# Design review of a minibinder against Nocardia SecB

The target was the preprotein translocase subunit SecB from Nocardia, or possibly one domain of it.

Target sequence: MTDPAGKEHVYVAVGDLVDHVELTDVRFYEIAGRRSDTEDKQFSLQVVSRIEPTEIEIRCQTAVEGGGAQYKVDAGAVFAIDPPGTVPPEVAHEFAEKVGVMSVYPYARSAVANLGAQLNVDRPTLPLLRADNVRLNTPDAAPESDSG

Starting binder, 94 residues: MIEIRYEFIHNENTGKRIWRVGLKVDKKYKKIFEEFKKDKELQKNIKRDKATVKLEEDDEENTVEVEVSVEAPEQPEWLLLEFFDLVKKVMEEN

Structure prediction before any mutation:
Amino acid sequence: MTDPAGKEHVYVAVGDLVDHVELTDVRFYEIAGRRSDTEDKQFSLQVVSRIEPTEIEIRCQTAVEGGGAQYKVDAGAVFAIDPPGTVPPEVAHEFAEKVGVMSVYPYARSAVANLGAQLNVDRPTLPLLRADNVRLNTPDAAPESDSG
Amino acid sequence: MIEIRYEFIHNENTGKRIWRVGLKVDKKYKKIFEEFKKDKELQKNIKRDKATVKLEEDDEENTVEVEVSVEAPEQPEWLLLEFFDLVKKVMEEN
Repeated sequence: MTDPAGKEHVYVAVGDLVDHVELTDVRFYEIAGRRSDTEDKQFSLQVVSRIEPTEIEIRCQTAVEGGGAQYKVDAGAVFAIDPPGTVPPEVAHEFAEKVGVMSVYPYARSAVANLGAQLNVDRPTLPLLRADNVRLNTPDAAPESDSG
Repeated sequence: MIEIRYEFIHNENTGKRIWRVGLKVDKKYKKIFEEFKKDKELQKNIKRDKATVKLEEDDEENTVEVEVSVEAPEQPEWLLLEFFDLVKKVMEEN
């Protein structure tokens, strides 16, 4: 009896994963802004990756304080994975950094800008997100980062 | 269920930055997290960079979560590497 090994597909590089995902949903869990007298100027970003053989969700919680207001935008992008497979943590991390966060963060920037206008405060400045700033890649990532 | 959390916080008034990585899994993997906290190389990095390690349990969700936080101007490379190793151990235990 010669079964193929009961081998699940393994996505060994972010480029491989990107070629086999499709964005199926973007949803906002919270869009909030309010006036605040705080002197604090702070930016925070929390990225949560939920990983399953058939899908990966990258959820970004962006919080900004400054310019007389506080903002919070919580949004997530869901990507279907076909064929189903194992996404190693290094690949999932790089996917979140290069694809997932970039799929969601522009919506957070837009939401924060709109909230600032509605609150009639100075427009908050959101930092640019770069791989350097988040640094989600591993030193041992597969040797294929030419897909970009 | 495996949930990986990454957090970056930047205070513009002080210039301080906080880098966090968290991993939440089923409580049956708690022993792996306890061994992670005792790793000698990890403890060396924690002491050098004055990092904070927290481990929390949630009985209602039946989960355990470990979080490592570091205040540093740049993301420490050891932080991500330690977490990738931890995730791989959980995946291997099935």

The site comprised a target strand, Gln42 to Ile51, nearby loops, and a helix bearing Pro89, Glu90 and His93. The binder's first strand paired with the target strand through backbone hydrogen bonds, while its third helix lay against the target helix.

All structures and outcomes here were computed, and binding was never measured. Each design was built from and compared with the working design, the best so far. Mutations were carried forward only where stated.

## 1. F84K

F84K, in the binder's third helix, was predicted to impair binding. Phenylalanine had covered target Pro89, Glu90 and His93, whereas lysine met only His93, and binder Leu80 lost target Leu136. This patch probably suited a broad ring better than a flexible, charged chain.

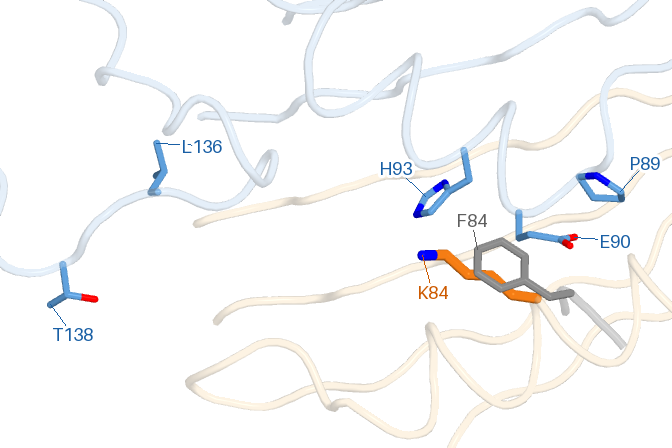
F84K, with the old side chain gray, the new one orange, and target residues including Pro89, Glu90 and His93 blue. Only one of the repeated predictions is pictured each time, with dashes for its possible hydrogen bonds; some don't hold up in repeat predictions, and the text doesn't count them.

## 2. E7K

E7K, in the first strand, was predicted to improve binding and entered the working design. Both side chains rested against target Gln46, and binder Arg5 lost its contact with that residue. The charge reversal may have helped, but the contacts did not explain the gain.

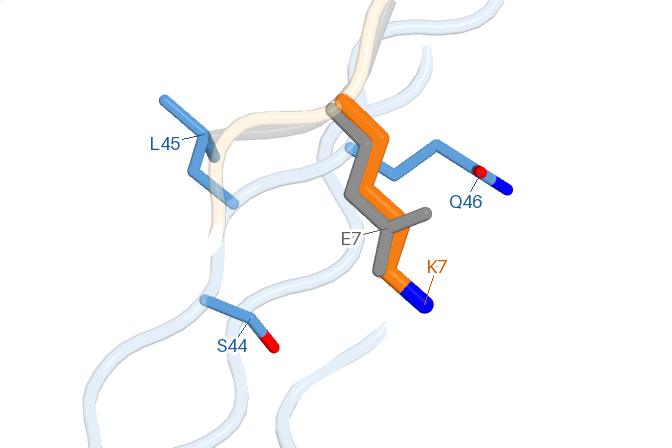
E7K beside target Ser44, Leu45 and Gln46.

## 3. E3D

With E3D in the first strand, the design was a poorer predicted binder. Glutamate had leaned on target Val48, while aspartate only grazed Val48, Ser49 and Arg50. Binder Met91 also lost target Pro89. Since the charge was unchanged, shorter reach was a plausible cause.

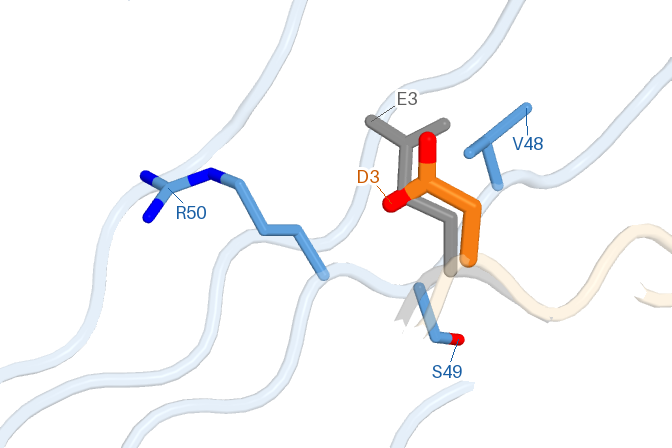
E3D near target Val48, Ser49 and Arg50.

## 4. E12N, L80I and F84I

The loop mutation E12N, with L80I and F84I in the third helix, was predicted to be harmful. Asn12 preserved the contacts with target Lys41, but Ile80 lost target Asn137 and Ile84 lost target His93. Binder Ile2 and Ile4 also let go of target Ile51. Beta-branched isoleucines may have fitted the helix poorly, although no mutation was isolated.

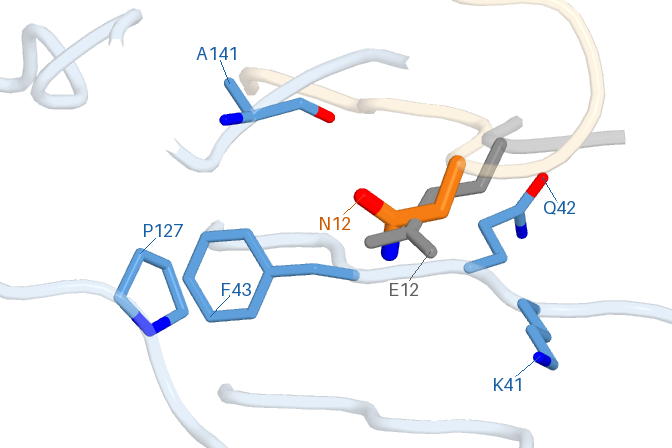
E12N with target Lys41, Gln42 and Phe43.

## 5. H10F, E74K and K88R

Together, H10F, E74K and K88R left predicted binding about the same. Strand position 10 retained its backbone hydrogen bond to target Phe43, and loop position 74 still had no lasting contact. In the helix, Arg88 conserved the positive charge and the salt bridge to target Glu90, though it and binder Met91 both came away from target Pro89.

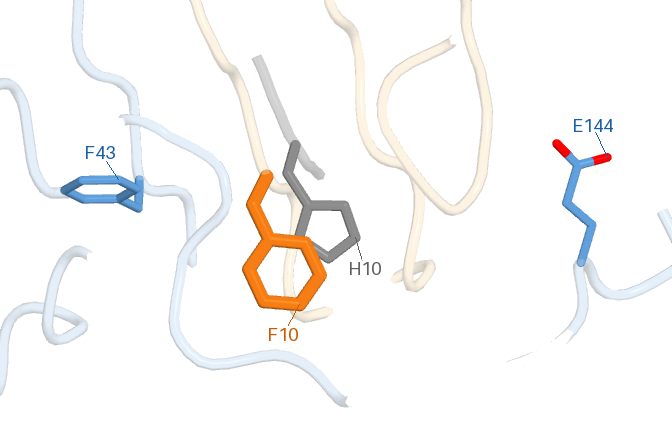
H10F with target Phe43 and Glu144.

## 6. E74D, L80I and K88L

The design carrying E74D, L80I and K88L was predicted to bind worse. Leu88 still touched target Pro89 but, being uncharged, could not form the salt bridge to Glu90. Ile80 lost target Asn137 and only brushed His93, while Asp74 scarcely reached target Arg135. The missing bridge was a plausible cause, inseparable here from the other changes.

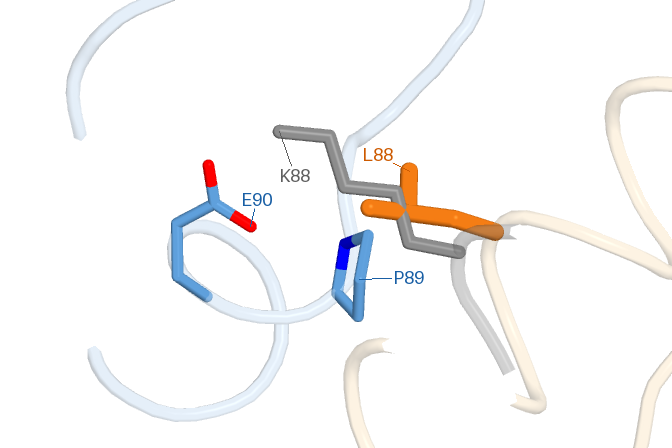
K88L beside target Pro89 and Glu90.

## 7. E74L

E74L was predicted to be harmless, with no real gain. Neither glutamate nor leucine engaged the target consistently from this loop, which probably explained why removing the charge mattered little.

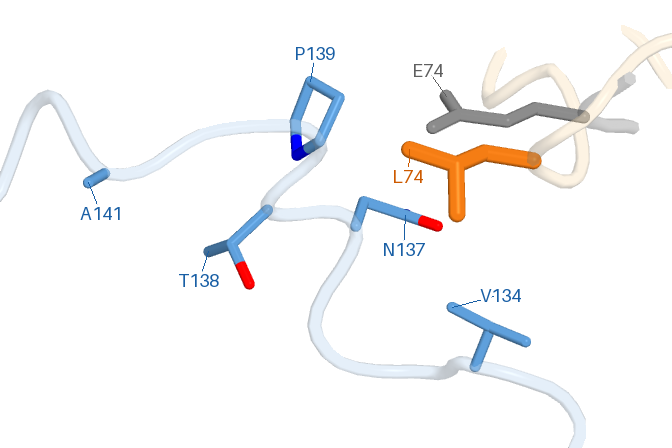
E74L with target Val134, Asn137 and Pro139.

## 8. I2V, F8W and F84V

Combining I2V and F8W in the first strand with F84V in the third helix gave a far poorer predicted binder. The binder shifted on the target, Val2 lost the backbone hydrogen bond to target Ile51, and Met91 left target Pro89. Trp8 added target Leu136 to the existing contacts, and Val84 retained phenylalanine's partners. Extra bulk in the strand and less in the helix may have upset the fit together.

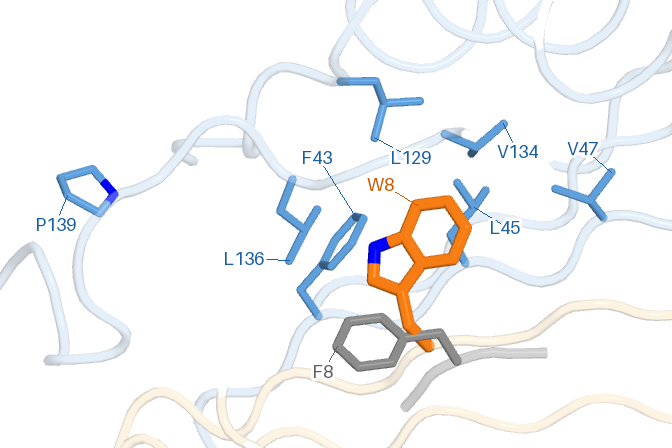
F8W among target Phe43, Leu45, Val47 and Leu136.

## 9. Q75N

Predicted binding hardly changed with the loop mutation Q75N. Glutamine had lain against target Asn137, and the shorter asparagine merely skimmed target Arg135, suggesting that the original contact contributed little.

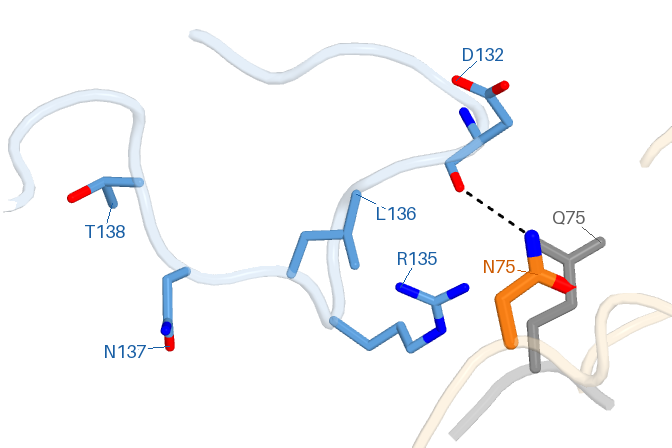
Q75N near target Arg135 and Asn137.

## 10. Q75K

Q75K was predicted to be neutral. Lysine traded the contact with target Asn137 for a salt bridge to target Glu97, while binder Met91 lost target Pro89. A salt bridge from a loop may only just repay the cost of ordering and desolvating its partners.

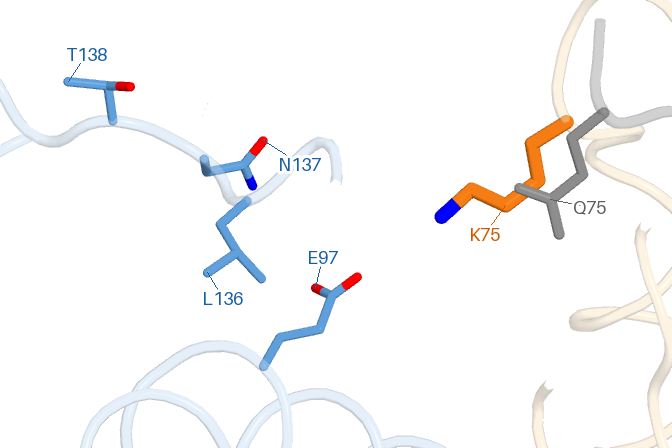
Q75K with target Glu97 and Asn137.

## 11. K7N

In the first strand, K7N was predicted to impair binding. Asparagine stayed against target Gln46 and added hydrogen bonds to it and Ser44, although binder Met91 lost target Pro89. Lysine had now outperformed both glutamate and asparagine, suggesting that its charge or length mattered more than these bonds.

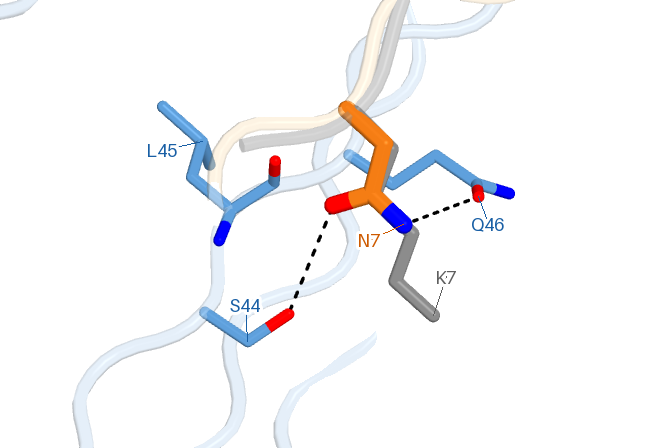
K7N beside target Ser44, Leu45 and Gln46.

## 12. F8M, R20E and M91Q

The design with F8M, R20E and M91Q was predicted to bind better and became the working design. Met8 preserved the packing against target Phe43 and the backbone bond to Leu45. Position 20, in the second strand, had no stable target contact before or after.

In the third helix, Met91 had touched target Pro89, whereas Gln91 met target Thr86 and hydrogen-bonded to the backbone of target Val87. Binder Arg5 also gained a hydrogen bond to target Gln46. An amide suits exposed loop backbone, but the gain could be assigned only to the combination.

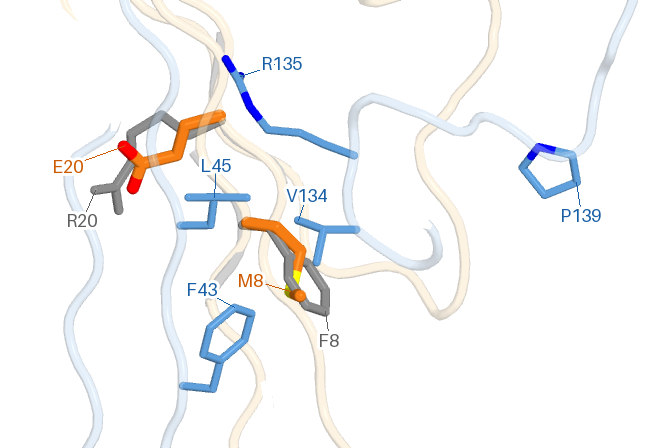
F8M and R20E with target Phe43, Leu45, Val134 and Arg135.

## 13. H10N

H10N made little difference to predicted binding. Asparagine made the same backbone hydrogen bond to target Phe43 as histidine, consistent with a strand position that worked through its main chain.

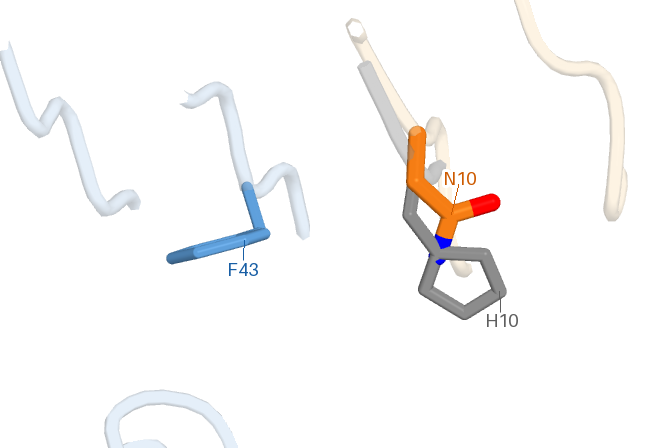
H10N beside target Phe43.

## 14. R5K, E12R and F84G

R5K, E12R and F84G were jointly predicted to be harmful. Lys5 stayed on target Val48 but lost the hydrogen bond to Gln46, while Arg12 preserved the contacts with target Lys41. Gly84 kept only a faint touch on target Pro89, leaving Glu90 and His93. Glycine both removes packing and tends to destabilize helices, though the lost hydrogen bond may also have counted.

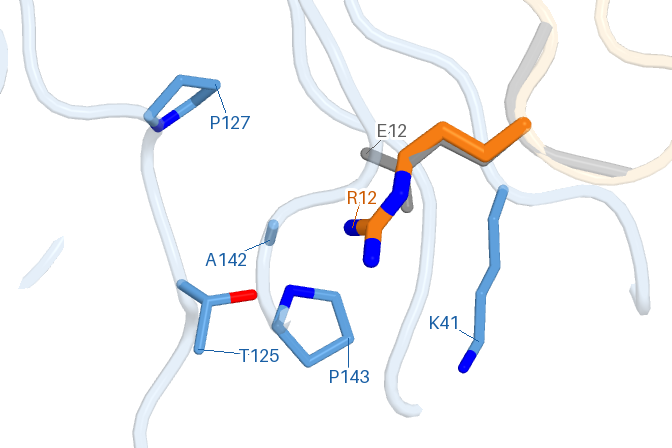
E12R with target Lys41, Thr125 and Pro127.

## 15. Q75S, E77Q and L80N

With Q75S in the loop and E77Q and L80N in the third helix, the design was predicted to bind about as well. Previously unengaged in the working design, position 75 bonded through its backbone to target Asn137, and position 77 met target Asn137, Thr138 and Pro139. Position 80 switched from target His93 to Leu136, which binder Tyr6 and Phe84 also reached, and binder Leu81 met target Pro139. This stretch near the target's C terminus may have been too mobile to reward the added contacts.

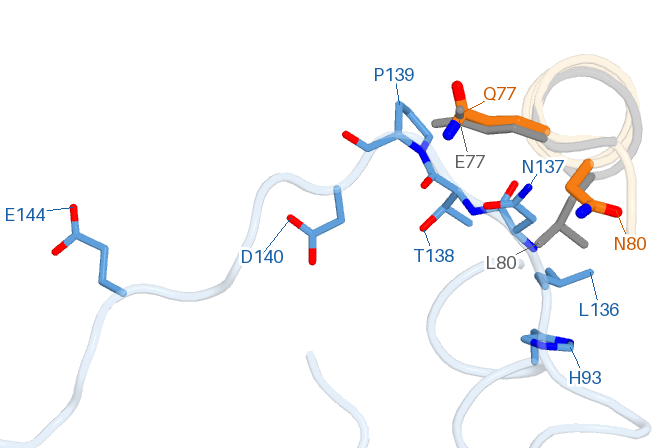
E77Q and L80N with target His93 and Leu136 to Asp140.

## 16. E3Q, H10I and W19L

The strand mutations E3Q, H10I and W19L yielded a comparable predicted binder. Gln3 held target Val48 and added Arg50, supporting the idea that length mattered more than charge there. Ile10 added side-chain contact to its backbone bond with target Phe43. Neither residue at position 19 touched the target consistently.

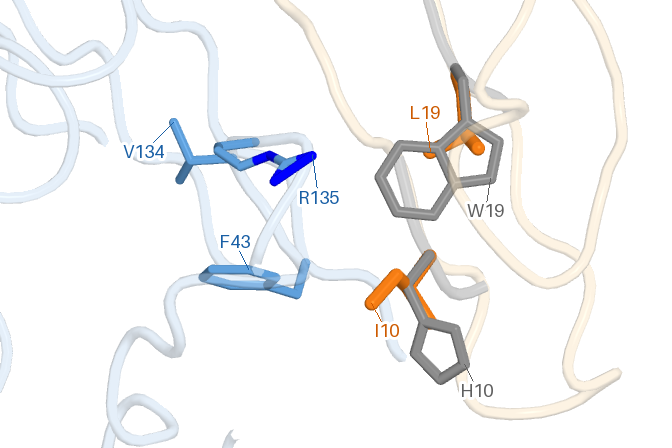
H10I and W19L with target Phe43, Val134 and Arg135.

## 17. Q91V

Q91V, near the end of the third helix, was predicted to impair binding. Valine lost both target Thr86 and the hydrogen bond to target Val87, which its short nonpolar side chain could not make. New contacts from binder Ile4 to target Pro89 and binder Tyr6 to target Val47 evidently did not compensate. This supported a role for Gln91, without proving that it alone had caused the earlier gain.

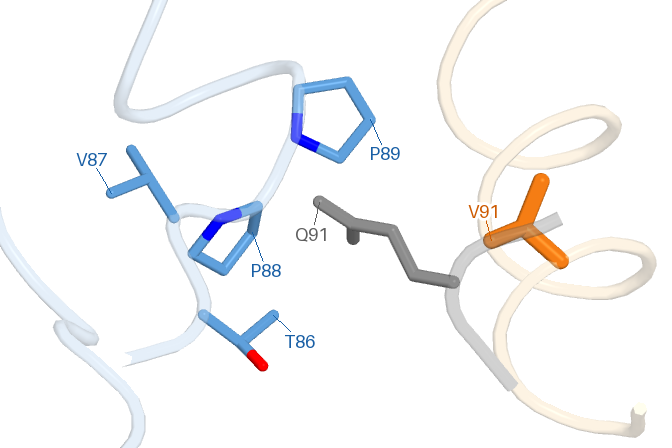
Q91V beside target Thr86 to Pro89.

## 18. F84L

A poorer predicted binder resulted from F84L. Leucine held target Pro89 but lost Glu90 and His93. Because leucine is hydrophobic and favors helices, the missing property was probably the breadth of the aromatic ring.

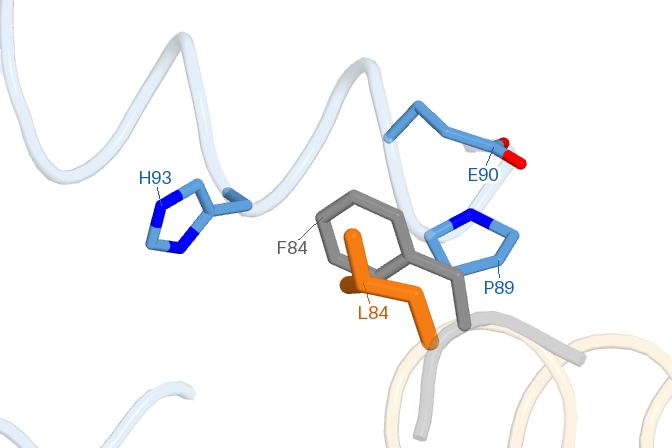
F84L beside target Pro89, Glu90 and His93.

## The final design and the target's preferences

Design 12 was the best overall, carrying E7K, F8M, R20E and M91Q. It was predicted to bind far better than the starting binder, and its interface was modelled with confidence.

Final sequence: MIEIRYKMIHNENTGKRIWEVGLKVDKKYKKIFEEFKKDKELQKNIKRDKATVKLEEDDEENTVEVEVSVEAPEQPEWLLLEFFDLVKKVQEEN

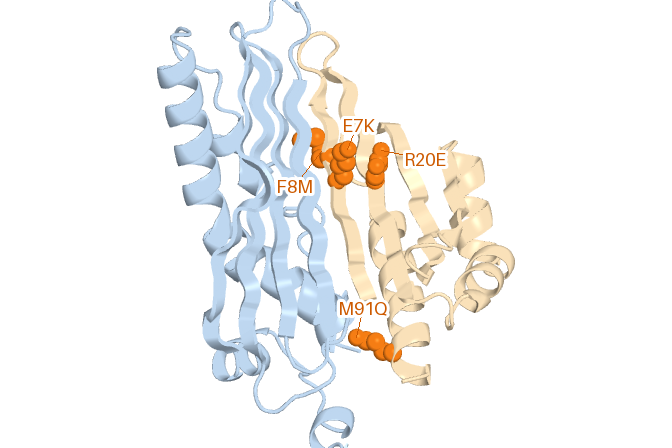
The final complex, with the target pale blue, the binder pale orange, and side chains that differ from the start as orange spheres.

The predictions favored a binder whose first strand and following loop paired with the target backbone from Lys41 to Ile51. Along that strand, they favored glutamate or glutamine over aspartate at position 3, and lysine at position 7, beside target Gln46. Binder Arg5 bonded to Gln46 and Met8 lay against target Phe43, though neither position was tested alone. Positions 10, 74 and 75 tolerated varied side chains, and extra contacts toward the target's C terminus brought no evident benefit.

On the binder's helix, the predictions favored phenylalanine at position 84 across target Pro89, Glu90 and His93, glutamine at 91 for the backbone of target Val87, and probably a positive charge at 88 for target Glu90. They argued against valine at 91 and, less certainly, tryptophan at 8. Most consistently, they argued against replacing Phe84, since every design that did so was a poorer predicted binder.